Side-chain replacements in a nanobody against a LytTR-type domain

A strand lysine stood out in the binding site of the HTH LytTR-type domain-containing protein from Cytophagales, lying beneath the nanobody's CDR3 loop and beside a hydrophobic patch. All structures and binding changes described here were computed, and none was checked by experiment.

Target sequence: MPAPPHDQHLFVKVNKKMVRVNFEELLFIEAMSDYSVLVLDKQKLIVYSTLKSLEERLPESFSARVHRSYIVNTRRIDVVEDHMLAFSKHEVPVSKSYQEGFYRRLRGI

Starting nanobody: QVQLQESGGGLVQAGGSLRLSCAASGRISIFDLMGWYRQAPGKERELVATISSGGYTRYADSVRGRFTIARDNAKNTVYLQMNSLNPEDTAVYYCNALDTNINSPKNKLYWGQGTQVTVSS

Predicted structure:
Amino acid sequence: MPAPPHDQHLFVKVNKKMVRVNFEELLFIEAMSDYSVLVLDKQKLIVYSTLKSLEERLPESFSARVHRSYIVNTRRIDVVEDHMLAFSKHEVPVSKSYQEGFYRRLRGI
Amino acid sequence: QVQLQESGGGLVQAGGSLRLSCAASGRISIFDLMGWYRQAPGKERELVATISSGGYTRYADSVRGRFTIARDNAKNTVYLQMNSLNPEDTAVYYCNALDTNINSPKNKLYWGQGTQVTVSS
């Protein structure tokens, strides 16, 4: 069986604490105002980081920018329909400028 | 429909103090984060202060030690006490509030309409 990837988590600063975020628990990240919300299976974390900064810390094998306001975990997408991505009860749009690149990546998966 | 309403702005002399309030109305729970931002003429809007539901605060360097953010969760209200005001503090001040309820399919960010603060020399 293949070994899991060596980059399985990151630490983010939440309320002055460093909090470990396991990539397998991350569904997506939404940018809001001066902060981003990491949406996990059982919690949401508010971090003062931009999507650009967070994107640089996320492996390309797990993550995709799909909207100016969203980064998703590509391994956690449940449904793709009409340029909408479903993650359990959540929906994330793929904006037009990101659609070609995103669907090209899906074909390579 | 959630609405945020700022109050307490006005004209004050340099060295003076003001207290801003922002009350939320409508069908709401406790917000995960509330904050104050400001925009001076010809400048970009900037963060002033935020406060989490648990009381964790964050301040811009330019206001640290002079401004204090506080919240009253029972009233869904956030306050900004502004002391030792100087003309560079002149701006429209906006409050915002973030609802990231884990049971909601969407995160919700609300903004107020703004209140003018003018500090004369």
């Amino acid at each position: 069986m293949p070994a899991p990837p060596h980059d399985q988590h990151l630490f983010v600063k939440v309320n002055k604490k460093m909090v470990r975020v396991n990539f397998e628990e991350l569904l997506f990240i939404e940018a809001m105002s001066d902060y981003s919300v990491l949406v996990l299976d059982k919690q949401k974390l508010i971090v003062y980081s931009t999507l650009k900064s967070l994107e640089e810390r996320l492996p390309e094998s797990f993550s995709a920018r799909v909207h100016r306001s969203y980064i998703v975990n590509t391994r956690r997408i449940d449904v793709v329909e009409d340029h909408m991505l479903a993650f359990s009860k959540h929906e994330v749009p793929v904006s037009k400028s990101y659609q070609e690149g995103f669907y090209r990546r899906l074909r390579g998966i | 429909q959630v609405q945020l309403q700022e109050s307490g702005g006005g004209l004050v002399q340099a060295g003076g103090s003001l207290r801003l309030s922002c009350a939320a109305s409508g069908r709401i729970s406790i917000f995960d984060l509330m904050g104050w931002y400001r925009q001076a003429p010809g400048k970009e809007r900037e963060l002033v202060a935020t406060i989490s539901s648990g009381g964790y605060t964050r301040y811009a360097d330019s206001v640290r030690g002079r401004f204090t953010i506080a919240r009253d969760n029972a009233k869904n209200t956030v306050y900004l006490q502004m002391n030792s005001l100087n003309p560079e503090d002149t701006a429209v001040y906006y409050c915002n509030a973030l609802d990231t309820n884990i049971n909601s399919p969407k995160n919700k960010l609300y903004w107020g309409q703004g209140t003018q603060v003018t500090v004369s020399s």

Numbering ran sequentially along each chain, without an antibody scheme. That lysine, target K44, formed hydrogen bonds with the CDR3 backbone, while CDR2 faced target N15 and Y48. Each variant was compared with the baseline, the best design up to that point. All replacements were in the binder.

Replacing N with T at position 107 in CDR3 reduced predicted binding. The asparagine had formed hydrogen bonds to target E30 and K44 and rested against M32 and V37. Threonine kept K44 and M32 but lost E30 and V37, probably because it was too short to span the site.

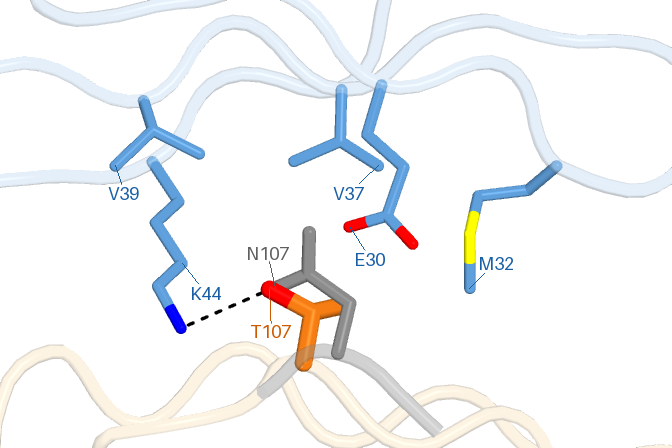
N to T at position 107 near target E30, M32, V37 and K44, with the old side chain gray, the new one orange and target residues blue. Only one of the repeated predictions is pictured each time, with dashes for its possible hydrogen bonds; the discussion ignores those that don't recur across predictions.

With T to H at position 50 in CDR2, predicted binding was essentially unchanged. Histidine retained the hydrogen bond to target Y48 and lay against Y35 and Y48, but binder L98 and N107 lost contact with target M32, possibly offsetting the gain. The baseline was kept.

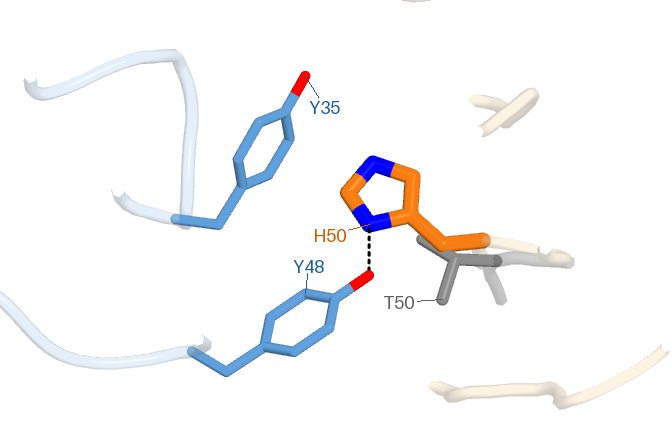
T to H at position 50, with target Y35 and Y48.

R to L at position 58 in CDR2 improved predicted binding. Both side chains lay against target Y48, but leucine offered the ring a compact, uncharged surface, which may have suited it better. Nearby, binder L47 also met Y48, and T50 traded its hydrogen bond to Y48 for contact with target Y35. This variant became the baseline.

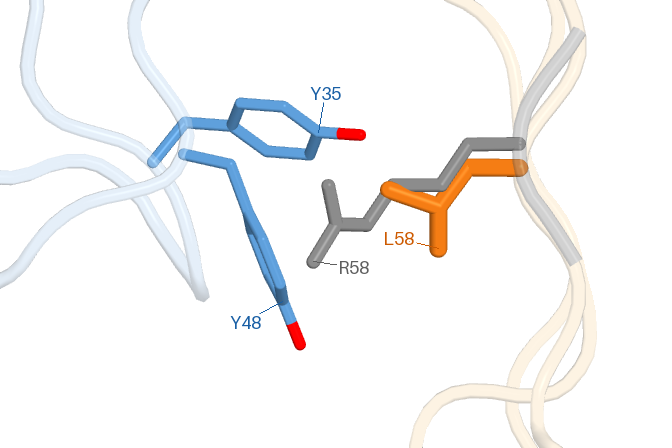
R to L at position 58, with target Y35 and Y48.

Combining Y to T at position 56 with T to W at position 100 was predicted to destabilize the complex severely. Y56 had touched target N15, and T100 had sat among target V37, K44 and I46. The variant could not be placed reliably on the target. Tryptophan may have been too bulky, although its effect was not isolated.

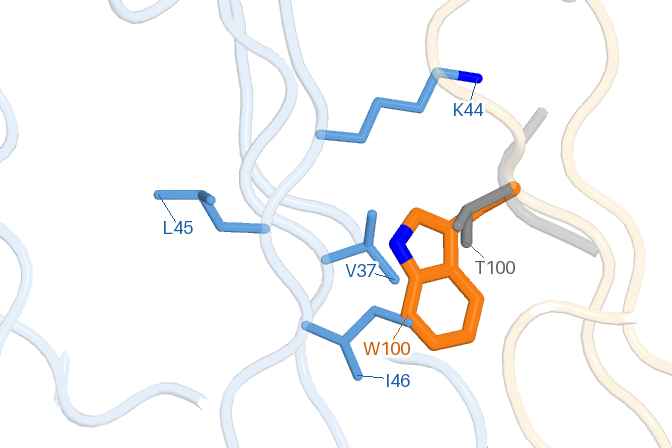
T to W at position 100, overlaid on the earlier pose, with target V37, K44, L45 and I46.

N to Y at position 101, together with I to T at position 102, scored far below the baseline in predicted binding. The backbone hydrogen bond from position 101 to target K44 faded to a marginal contact. I102 had covered target K42, Q43 and K44 and made a backbone bond to K89, whereas threonine held no stable contact. Either replacement could have loosened this stretch of CDR3.

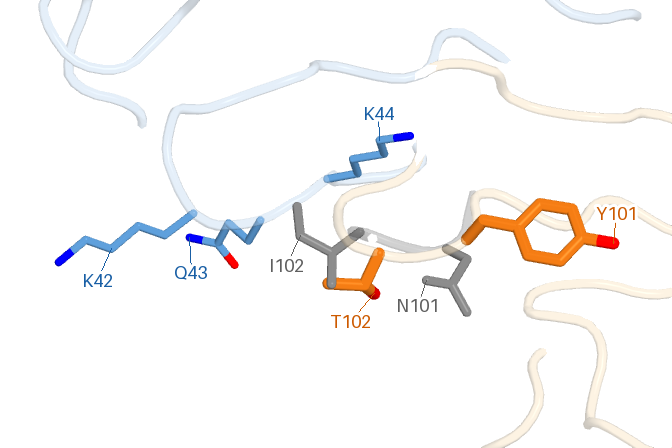
N to Y at position 101 and I to T at position 102, with target K42, Q43 and K44.

Predicted binding was much weaker after N to L at position 107. Leucine touched target E30, M32, V37 and K44, but could not form the amide's hydrogen bonds. With the threonine result, this suggested that the site needed a polar group able to reach both charged residues.

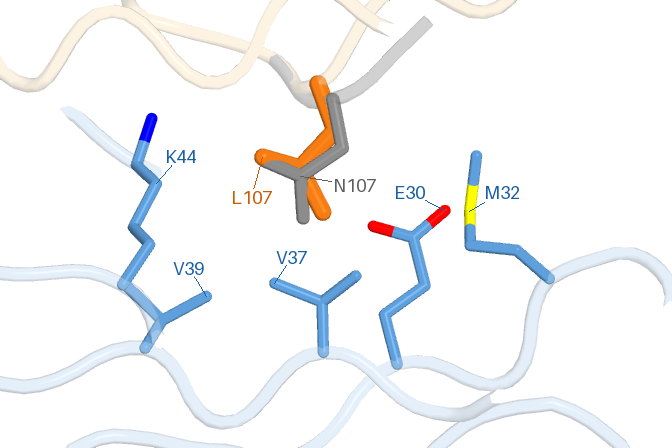
N to L at position 107, with target E30, M32, V37 and K44.

L to K at position 58 was expected to reduce affinity. Lysine still met target Y48, but the neighboring contacts largely reverted to those seen with arginine. Long, positively charged side chains thus appeared less suitable here.

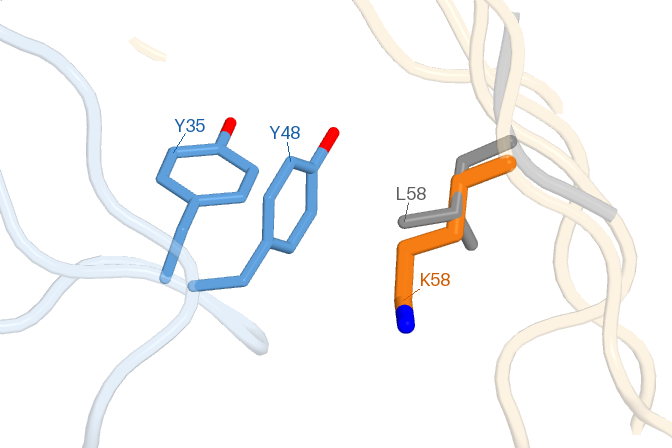
L to K at position 58, with target Y35 and Y48.

N to G at position 103 in CDR3 weakened predicted binding. Asparagine had only grazed target K89, while glycine formed a backbone hydrogen bond to it, and binder T50 lost contact with target Y35. The contacts gave no clear explanation, though glycine may have made the loop too flexible.

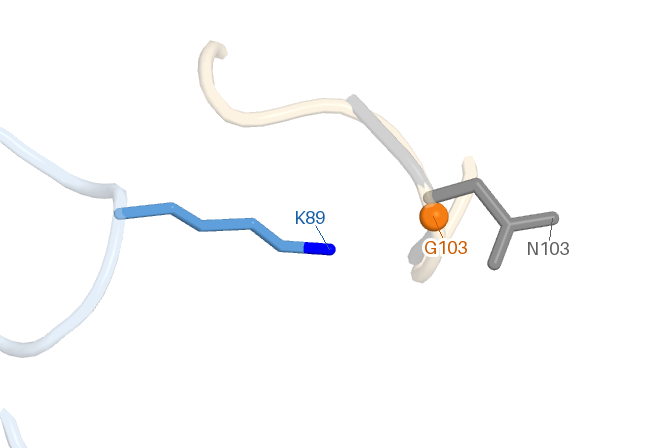
N to G at position 103, with target K89.

L to H at position 58, paired with T to V at position 100, was predicted to stabilize the complex. Histidine remained against target Y48, and valine kept threonine's contacts with target V37, K44 and I46. Valine has a methyl in place of threonine's hydroxyl, plausibly suiting this largely nonpolar patch, while histidine offered a ring to the tyrosine. Neither could be credited alone, and both entered the baseline.

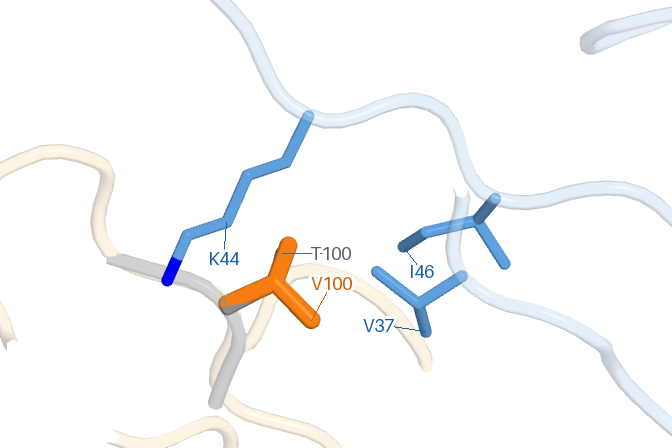
T to V at position 100, with target V37, K44 and I46.

I to S at position 102 greatly reduced predicted binding. Serine made a backbone hydrogen bond to target K89 but gave up isoleucine's contacts with K42, Q43 and K44. Lysine and glutamine have nonpolar stems, and covering them apparently mattered more than the added bond.

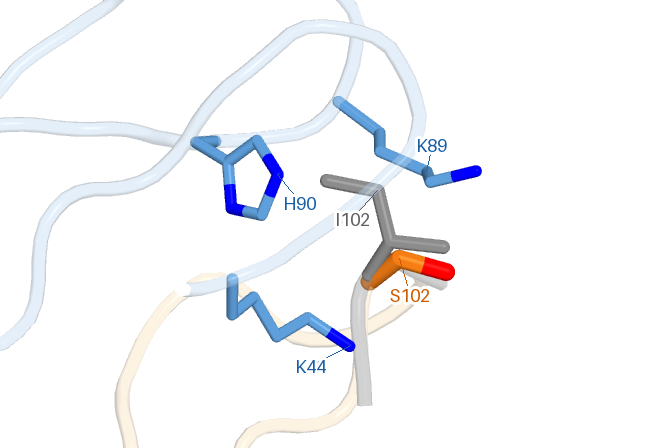
I to S at position 102, with the old binder overlaid on the new pose, beside target K44, K89 and H90.

S to N at position 52 in CDR2 gave weaker predicted binding. Asparagine turned a glancing contact with target N15 into a hydrogen bond, but binder T50 lost its bond to target Y35. The larger residue may have disturbed the seating of CDR2.

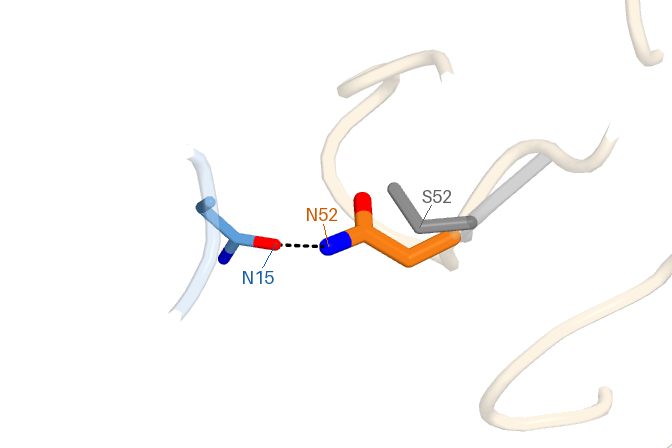
S to N at position 52, with target N15.

S to K at position 52 with K to N at position 108 was expected to reduce affinity sharply. The new lysine bonded to target N15, while position 108 lost its faint contact with target M32. Binder T50 also left target Y35, and L47 left target Y48. This was consistent with crowding at position 52, but did not isolate it.

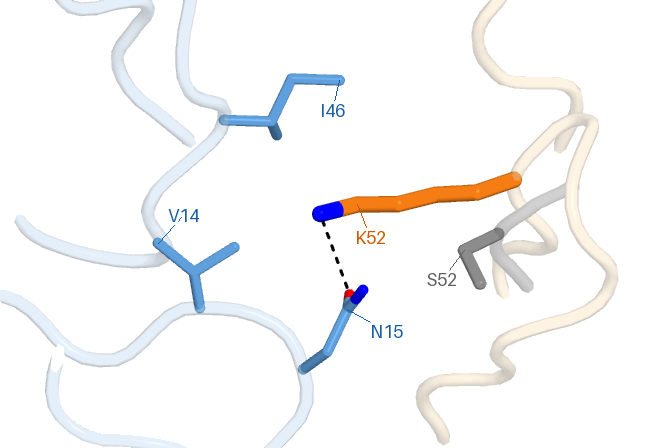
S to K at position 52, with target V14, N15 and I46.

A variant carrying L to K at position 33 in CDR1 and N to K at position 96 in CDR3 had far weaker predicted binding. L33 had rested on target Y35 and I46, and N96 had skirted target S33. No dependable bound arrangement emerged. A charge against the hydrophobic patch was one plausible cause, though either lysine could have contributed.

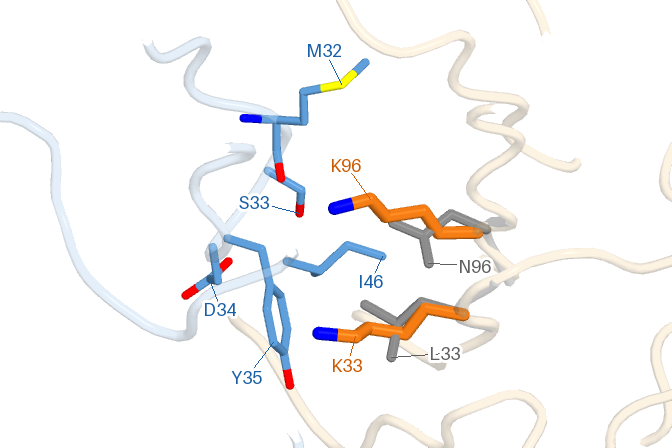
L to K at position 33 and N to K at position 96, overlaid on the earlier pose, with target M32, S33, D34, Y35 and I46.

S to T at position 52 and K to R at position 106 together left predicted binding about the same. Before and after, these positions only brushed target N15 and K44, respectively. Such conservative replacements at the margins seemed tolerable, and the baseline was retained.

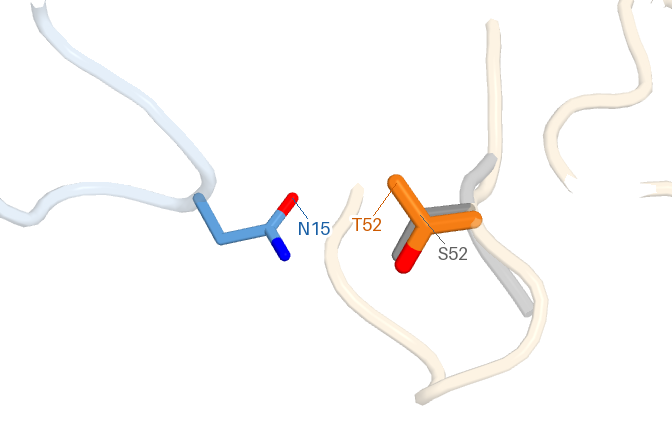
S to T at position 52, with target N15.

For Y to H at position 56, predicted binding was level with the baseline, which was kept. The smaller ring stayed against target N15 but no longer reached K16, suggesting that the K16 contact contributed little.

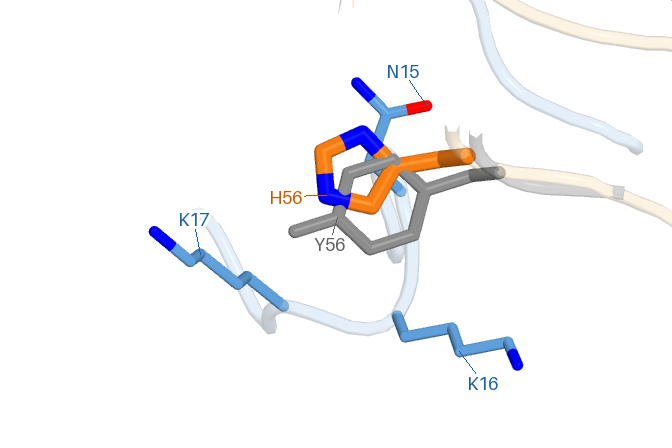
Y to H at position 56, with target N15, K16 and K17.

L to V at position 33 combined with K to D at position 106 greatly reduced predicted binding. Valine still touched target Y35 and I46, and aspartate remained at the fringe of target K44. Binder L47 lost target Y48, and T50 shifted its hydrogen bond from target Y35 to Y48. These changes did not reveal whether the shorter side chain or the reversed charge was responsible.

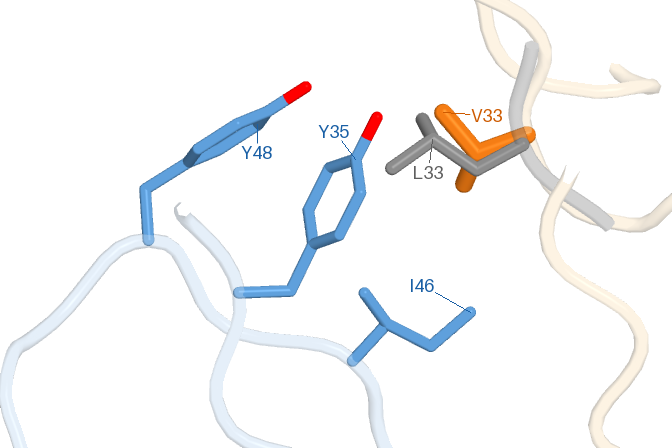
L to V at position 33, with target Y35, I46 and Y48.

Y to D at position 56 with K to R at position 108 scored below the baseline in predicted binding. Aspartate kept target N15 and lost K16, while position 108 stayed peripheral to target M32. Histidine had lost K16 without penalty, so the missing ring, the new charge or the arginine was a likelier cause.

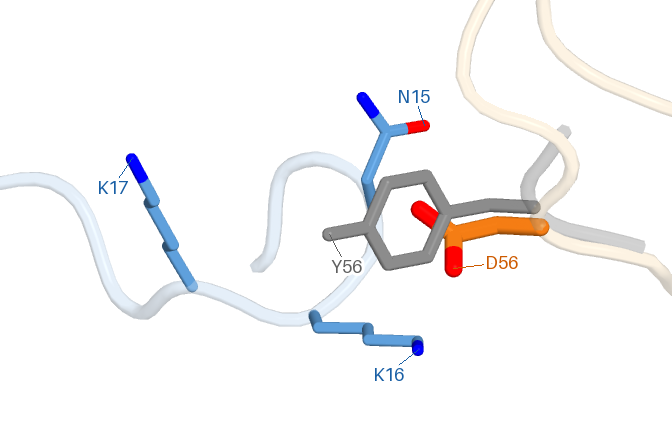
Y to D at position 56, with target N15, K16 and K17.

The best design differed from the start by R to H at position 58 and T to V at position 100. Its predicted binding was much stronger than that of the starting nanobody, and its interface was modelled with confidence.

Final nanobody: QVQLQESGGGLVQAGGSLRLSCAASGRISIFDLMGWYRQAPGKERELVATISSGGYTHYADSVRGRFTIARDNAKNTVYLQMNSLNPEDTAVYYCNALDVNINSPKNKLYWGQGTQVTVSS

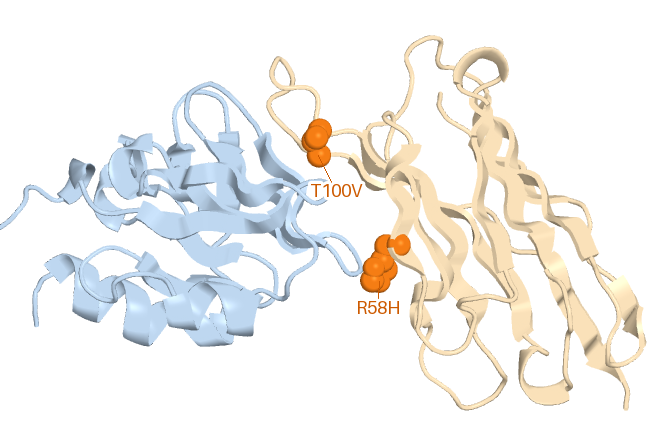
The final complex, with the target pale blue, the binder pale orange and side chains that differ from the start as orange spheres.

Overall, the predictions favored a CDR3 held along target K44 by backbone hydrogen bonds, with hydrophobic I102 covering target K42 to K44 and the amide of N107 bridging target E30 and K44. The best design placed nonpolar L33, L98, V100 and L109 over the patch formed by target M32, Y35, V37 and I46, although these positions were never varied singly. Against target Y48, leucine at position 58, or histidine alongside V100, was preferred to arginine or lysine. Near target N15, a small residue at position 52 and a ring at position 56 were accommodated. The predictions disfavored small polar residues at 102, threonine or leucine at 107, glycine at 103 and, less certainly, bulk at 52 or 100 and charge at 33. An added hydrogen bond did not improve predicted binding when it came at the expense of established contacts.